# Substitutions in a nanobody designed against a Hyalella azteca NTF2 domain-containing protein

Target sequence (possibly one domain of the protein): MEAPTPSCVGMEFVRQYYTILNKAPNLLHRFYAKNSSFMHGGDISNREPIIGQSDIYNYIKELNYKDCHAKILLIDLQSTLAKGIVIQVMGELSNDGLPMQRFMQTFVLAPQSNKKYYVLNDIFRYLDQIKN

Starting nanobody: QVQLQESGGGLVQAGGSLRLSCAASGSISGSTSTGWYRQAPGKEREFVAAILFFGVLYYADSVKGRFTISRDNAKNTVYLQMNSLKPEDTAVYYCAVVDNGDGLEFYWGQGTQVTVSS

Modelled complex:
């Protein structure tokens, strides 16, 4: 039996991540570990990452996701060092019935074993708030 | 440790039907999703269908309208009903379980052969 390709792992992660974002955002922290680095900027002045599952949990809770829908427009994947997977997602996001906003989110998945991955890095930014 | 057993493969004429089963046993921690992938000779393994926790369904475009995925929680078993089978559906079908109790953990079955004759 062949091991899953980076593409299979990455595509499945994206399906899982944005489904959980919609159905149970309080569970998103399960993707992260104590060495995970999370940067979620709506404002360009917020450049400090959140480190660790516990603080990421609290930060996600403050984002107040309610009936949050993502429309995924593009997913790019590449293998990287140490059997990691880099994933770039571009799409539109609506939270709590508000208008869709374009976003980009970059993940790095790192293996914890040959069957298990976690999000080592997560960078999210709304694109419509960035000036040319 | 999760163990997966696929069954229900076989030889069928084009236009026919098969139902694949994926029974899961062992330690399953937190939220799980179950899906099907397939691999034809000389081709990369491709996504077919999945049922995520909360019952969210995904289908590949090539099987929409013909395949139906469902779950029997009492038996810890996921089914793939395959109707209107085509020779292009010939492949080894693999069950995959993804557990999101802590991170993202993948379990694969050993596969079951589906052969569709013209």
């Amino acid at each position: 039996m062949e091991a899953p390709t980076p593409s299979c792992v990455g595509m499945e992660f994206v399906r899982q991540y944005y489904t959980i974002l919609n159905k149970a955002p309080n569970l998103l922290h399960r993707f992260y570990a104590k060495n995970s680095s999370f940067m979620h900027g709506g404002d360009i002045s917020n450049r400090e990452p959140i480190i660790g599952q516990s603080d990421i949990y609290n930060y996600i809770k403050e984002l107040n996701y309610k009936d949050c829908h993502a429309k995924i427009l593009l997913i790019d994947l590449q293998s990287t060092l140490a059997k990691g997977i880099v994933i770039q997602v571009m799409g539109e996001l609506s939270n709590d019935g508000l208008p869709m906003q374009r976003f980009m989110q970059t993940f790095v998945l790192a293996p914890q074993s040959n069957k298990k991955y976690y999000v080592l890095n997560d960078i999210f930014r709304y694109l419509d708030q960035i000036k040319n | 440790q999760v163990q997966l057993q696929e069954s229900g493969g076989g030889l069928v004429q084009a236009g026919g039907s098969l139902r694949l089963s994926c029974a899961a046993s062992g330690s399953i921690s937190g939220s799980t999703s179950t899906g099907w992938y397939r691999q034809a000779p000389g081709k990369e393994r491709e996504f077919v269908a999945a049922i995520l926790f909360f019952g969210v369904l995904y289908y590949a475009d090539s099987v929409k309208g013909r395949f139906t995925i469902s779950r029997d929680n009492a038996k810890n078993t996921v089914y793939l009903q395959m109707n209107s089978l085509k020779p292009e559906d010939t492949a080894v079908y693999y069950c995959a379980v993804v557990d999101n109790g802590d991170g993202l953990e993948f379990y694969w079955g050993q596969g079951t052969q589906v052969t569709v004759s013209s």

The site spanned helical target residues from C8 to F31, along with target K115 to Y117. The nanobody's CDR2 lay against target R15, Q16, T19 and the nonpolar I20, A24 and L27. CDR3 covered target V9, F13 and F31 and formed backbone hydrogen bonds with target R30, K115 and Y117. CDR1 and the framework added further contacts.

All structures and changes in binding were computed, and none was checked by experiment. Numbering is sequential along each chain, and residues belong to the nanobody unless marked as the target's. Each mutant was made from, and compared with, the best design so far, called the parent sequence.

1. Y58I/G101I/L104Q/F106L was predicted to be very harmful. The mutant could not be placed reliably on the target, so its contacts were unknown. In the parent sequence, L104 and F106 had covered target F13 and V9, and Y58 had hydrogen-bonded to target T19. A polar glutamine may have been a poor partner for target F13.

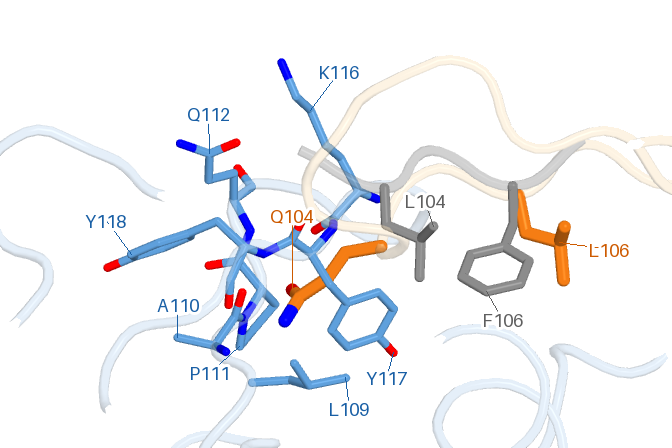
L104Q/F106L overlaid on the parent pose near target Q112, K116 and Y117, with old side chains gray, new ones orange and target residues blue. In every panel, a dashed line is a polar contact in that particular model; the description keeps to bonds found in a majority of the models.

2. L52I/F53I/G55D/Y58Q left computed binding about the same and was not adopted. I52 still met target Q16 and T19, and Q58 preserved the hydrogen bond to target T19, suggesting that an amide could replace the tyrosine hydroxyl. D55 made no lasting contact. I53 lost target L27, and S31 lost its bond to target R30, without evident net cost.

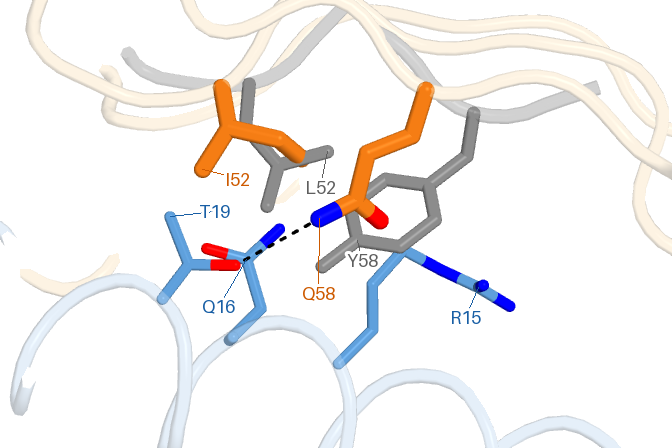
L52I/Y58Q beside target R15, Q16 and T19.

3. With S31Y/G101L/L104N/Y107L, computed binding went down sharply. L101 gained contact with target R30 and F31, but N104 lost target F13 and the backbone bond to target Y117. The backbone bonds of D102 and G103 also disappeared, suggesting that a short polar residue at 104 unsettled the loop.

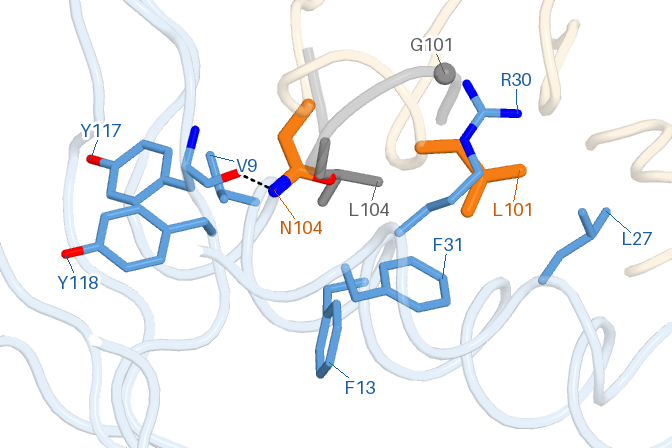
L104N/G101L with target F13, R30, F31 and Y117.

4. L52I/F53H/Y58P/V98S was predicted to destabilize the complex greatly. CDR2 largely disengaged: H53 left target I20 and L27, P58 left target R15 and T19, and I52 only grazed the surface. New hydrogen bonds from S98 to target E12 and Q16 apparently did not compensate.

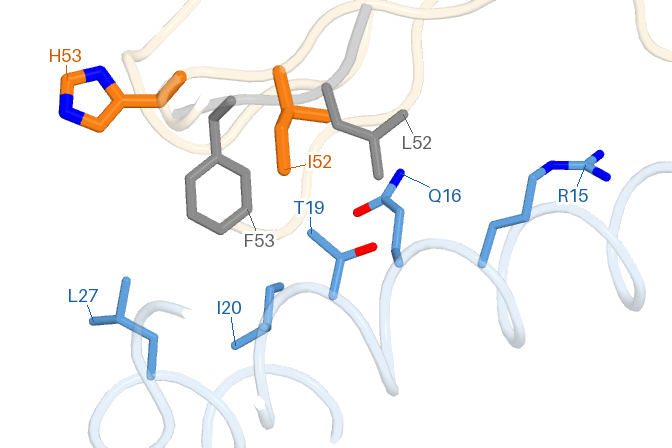
L52I/F53H near target Q16, T19, I20 and L27.

5. S31Q/Y58Q/N100F/F106V was predicted to be harmful. F100 extended its reach to target I20 and R30, but the smaller V106 lost target V9 and E12, keeping only its backbone bond. Hydrogen bonds from position 31 to target R30 and from 58 to target T19 were also lost, leaving several possible causes.

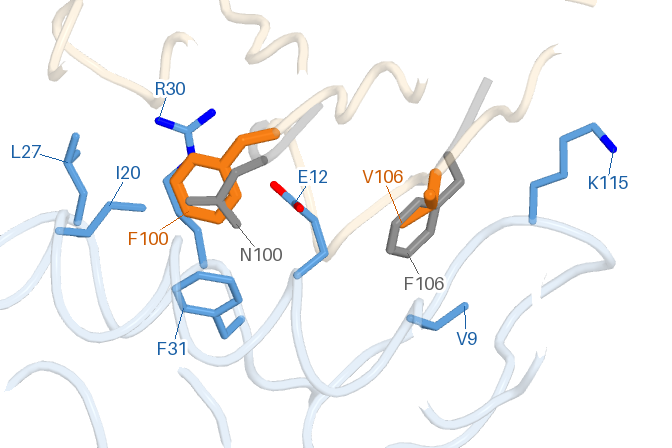
N100F/F106V with target V9, E12, I20, R30 and F31.

6. Computed binding went up with L52I/F53L/Y58H/L104M, which became the parent sequence. M104 kept target F13 and the backbone bond to target Y117, while exchanging target Q16 for F31. Its flexible, nonpolar chain may have suited these aromatic rings. I52 added target R15, H58 retained the hydrogen bond to target T19, and L53 held target I20 but not L27. No single substitution could be credited.

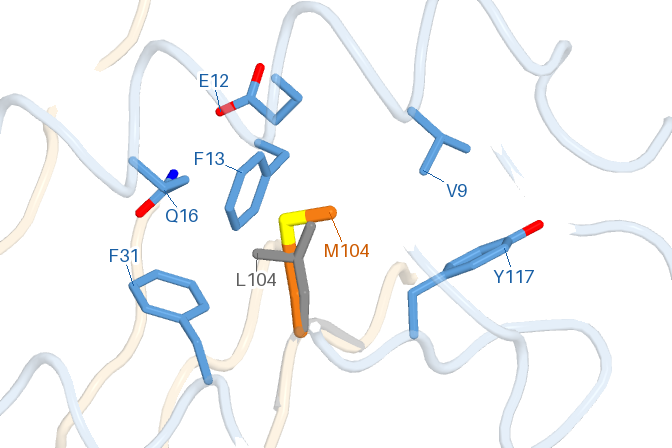
L104M among target F13, Q16, F31 and Y117.

7. S31T/I52G/V56G/G103Y was predicted to destabilize the complex. The glycines removed side chains that had covered target R15, Q16, T19 and K23, and T31 lost the bond to target R30. These losses may have outweighed the new contacts of Y103 with target Y32, A33, Q112 and Y118.

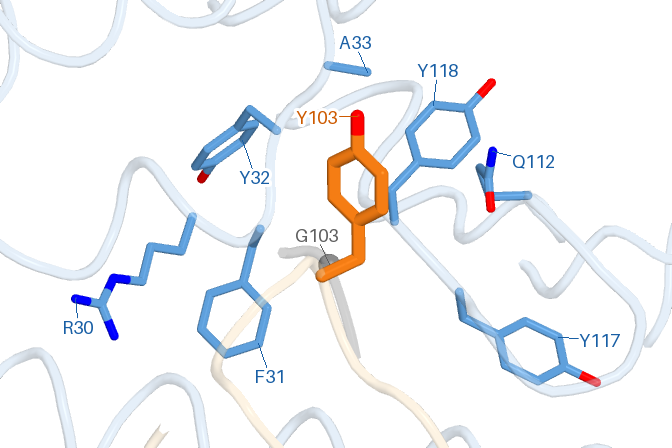
G103Y beside target Y32, A33, Q112 and Y118.

8. For F54Y/N100V/G103T/M104D, computed binding went down steeply. No dependable model of the complex emerged. M104 had rested against target F13 and F31, where burying a charged aspartate would probably be costly, although the other substitutions may have contributed.

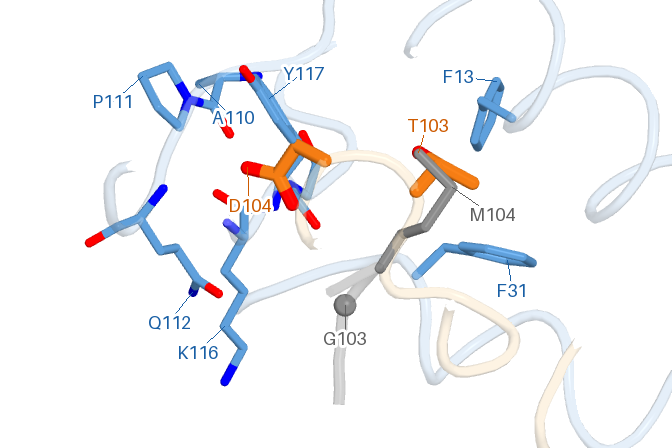
M104D/G103T overlaid on the parent pose near target F13, F31 and Y117.

9. I52L/D102T/F106Y/Y107F was predicted to be harmful. T102 still hydrogen-bonded to target K116 but lacked the charge for a salt bridge. L52 lost target Q16, and H58 lost its bond to target T19. The new hydrogen bond from Y106 to the backbone of target V9 seemed insufficient to offset this.

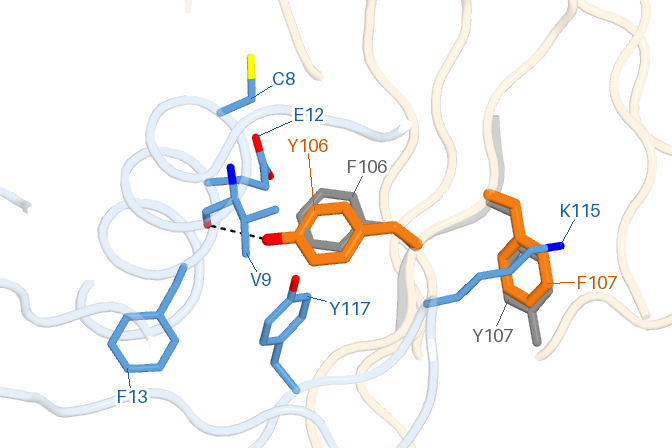
F106Y/Y107F with target V9, E12, K115 and Y117.

10. S31Y/V56L/G103F/Y107D was predicted to destabilize the complex severely. F103 reached target A33, Q112 and Y118 but lost glycine's backbone bond to target R30. Y31 also lost target R30, and L56 lost target T19. Although D107 formed a salt bridge with target K115, the bulkier residues may have displaced the loops.

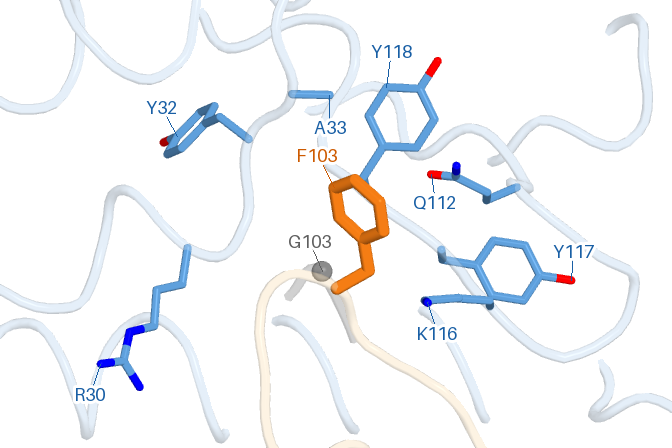
G103F near target R30, A33, Q112 and Y118.

11. Computed binding went far down with L53Q/V98I/G103K/F106I. Polar Q53 only brushed target I20, I106 lost target E12, and H58 no longer bonded to target T19. K103 gained contacts but brought a positive charge beside target K116, which was plausibly unfavorable.

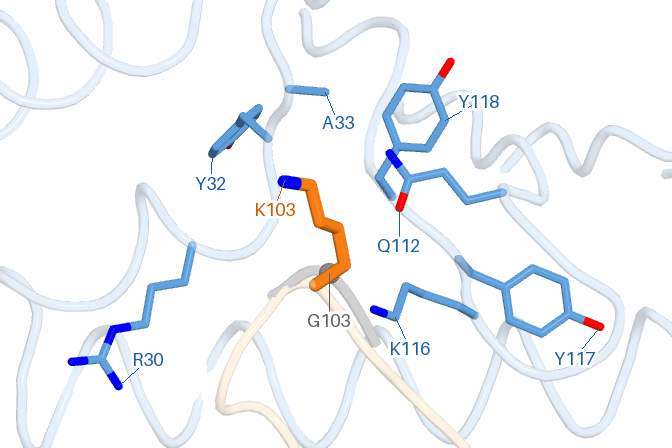
G103K beside target R30, Q112, K116 and Y118.

12. S33D/V98I/F106L/Y107T was predicted to be very harmful. L106 lost target V9, L53 lost target I20 and S31 lost target R30, while D33 and I98 kept their predecessors' partners. These modest changes did not fully explain so large a drop, and repulsion between D33 and target E12 was one further possibility.

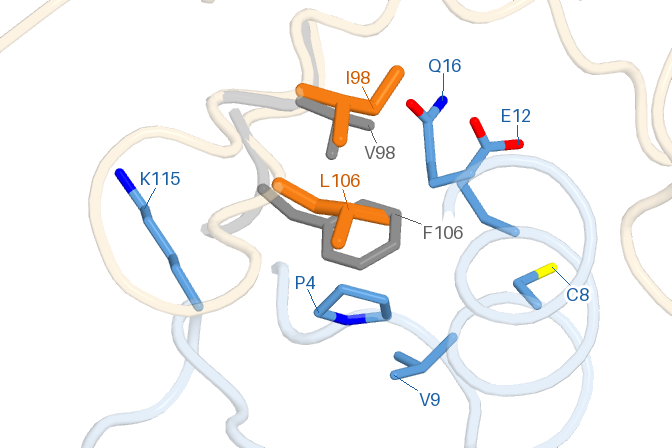
F106L/V98I with target V9, E12 and Q16.

13. I52T/F54G/N100H/E105D was predicted to destabilize the complex strongly. Removing the F54 ring ended its contacts with target A24 and L27, T52 retained only target T19, and the shorter D105 lost target K115. H100 gained a bond to the backbone of target L27, but the reduced nonpolar coverage by CDR2 probably mattered more.

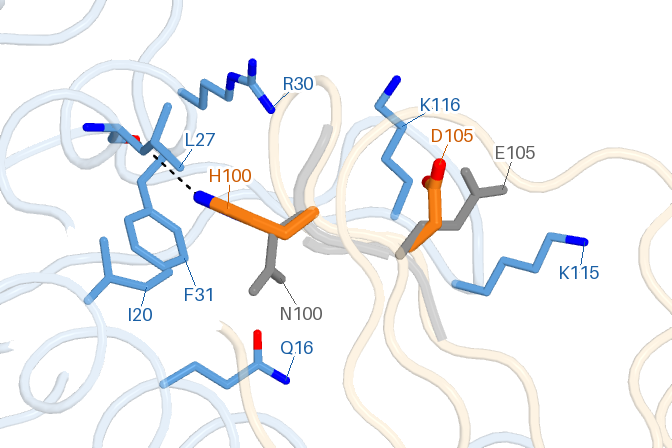
N100H/E105D near target I20, L27, K115 and K116.

14. With S31K/V56I/V98A/D102T, computed binding went down. Threonine at 102 again removed the salt bridge to target K116, consistent with a preference for an acid there. However, K31 also lost target R30, I56 lost target T19 and the smaller A98 lost target Q16.

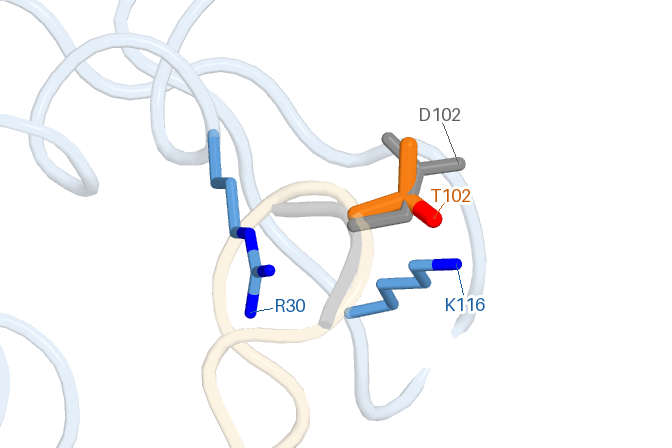
D102T beside target R30 and K116.

15. I28L/N100I/G101E/F106M was predicted to be helpful and became the parent sequence. Where G101 had only skimmed target R30, E101 formed a salt bridge. I100 gave up a hydrogen bond to target Q16 but presented a nonpolar side chain to target I20 and F31. M106 preserved phenylalanine's contacts, and L28 stayed off the interface. The charge pair and better nonpolar match were plausible contributors, though neither was tested alone.

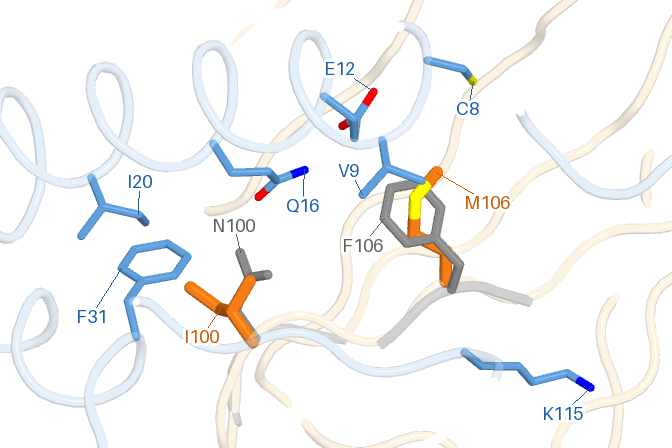
F106M/N100I with target V9, E12, I20 and F31.

16. F54I/V56N/D102G/G103D was predicted to destabilize the complex. I54 lost the ring's contacts with target K23, A24 and L27, whereas N56 kept those of valine. G102 lost the salt bridge and backbone bond to target K116. D103 did not restore the bridge, suggesting that the acid's exact position mattered.

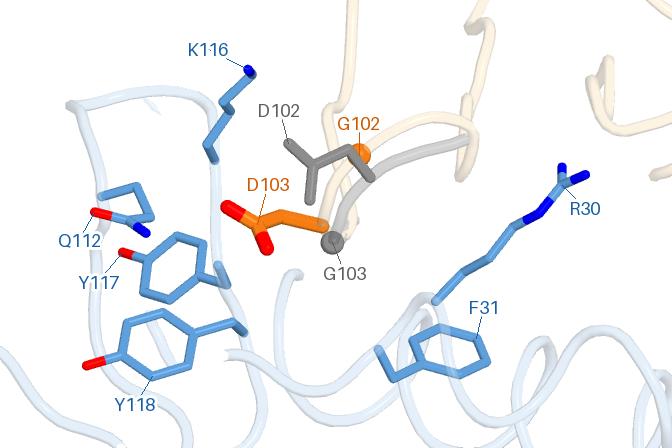
G103D/D102G near target R30, K116 and Y118.

17. Computed binding went down with S31F/H58F/M104L/M106F. Restoring the starting residues at 104 and 106 preserved both backbone bonds and most packing, though L104 did not reach target V9. The phenylalanine side chains at 31 and 58 could not hydrogen-bond to target R30 and T19, which may have accounted for part of the decline.

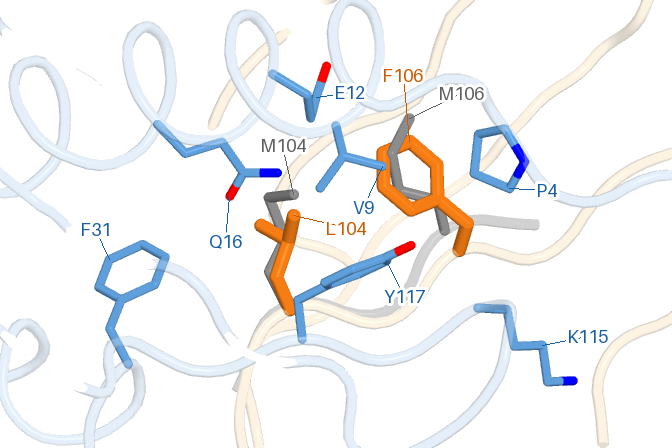
M104L/M106F with target V9, E12, K115 and Y117.

The best design was mutant 15, which carried I28L/L52I/F53L/Y58H/N100I/G101E/L104M/F106M and was predicted to bind far better than the starting nanobody.

Final sequence: QVQLQESGGGLVQAGGSLRLSCAASGSLSGSTSTGWYRQAPGKEREFVAAIILFGVLHYADSVKGRFTISRDNAKNTVYLQMNSLKPEDTAVYYCAVVDIEDGMEMYWGQGTQVTVSS

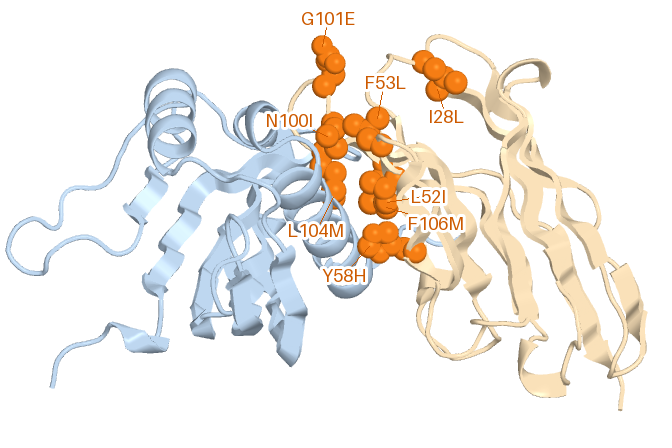
The final complex, with the target pale blue, the nanobody pale orange and side chains that differ from the start as orange spheres.

Because substitutions came in groups, the preferences at each position were inferred. In CDR3, the predictions favored nonpolar side chains against target V9, F13, I20 and F31: isoleucine at 100, methionine or leucine at 104, and methionine or phenylalanine at 106. They also favored acids at 101 and 102, facing target R30 and K116, and glycine at 103, with the loop's backbone bonds intact. In CDR2, they favored nonpolar residues at 52, 53 and 56, phenylalanine at 54, and a hydrogen-bonding partner for target T19 at 58.

The predictions argued against polar or charged residues at 104, valine, leucine or isoleucine at 106, and reducing CDR2's contact residues to glycine. Large side chains at 103 added contacts, but every mutant that replaced this glycine had weaker computed binding.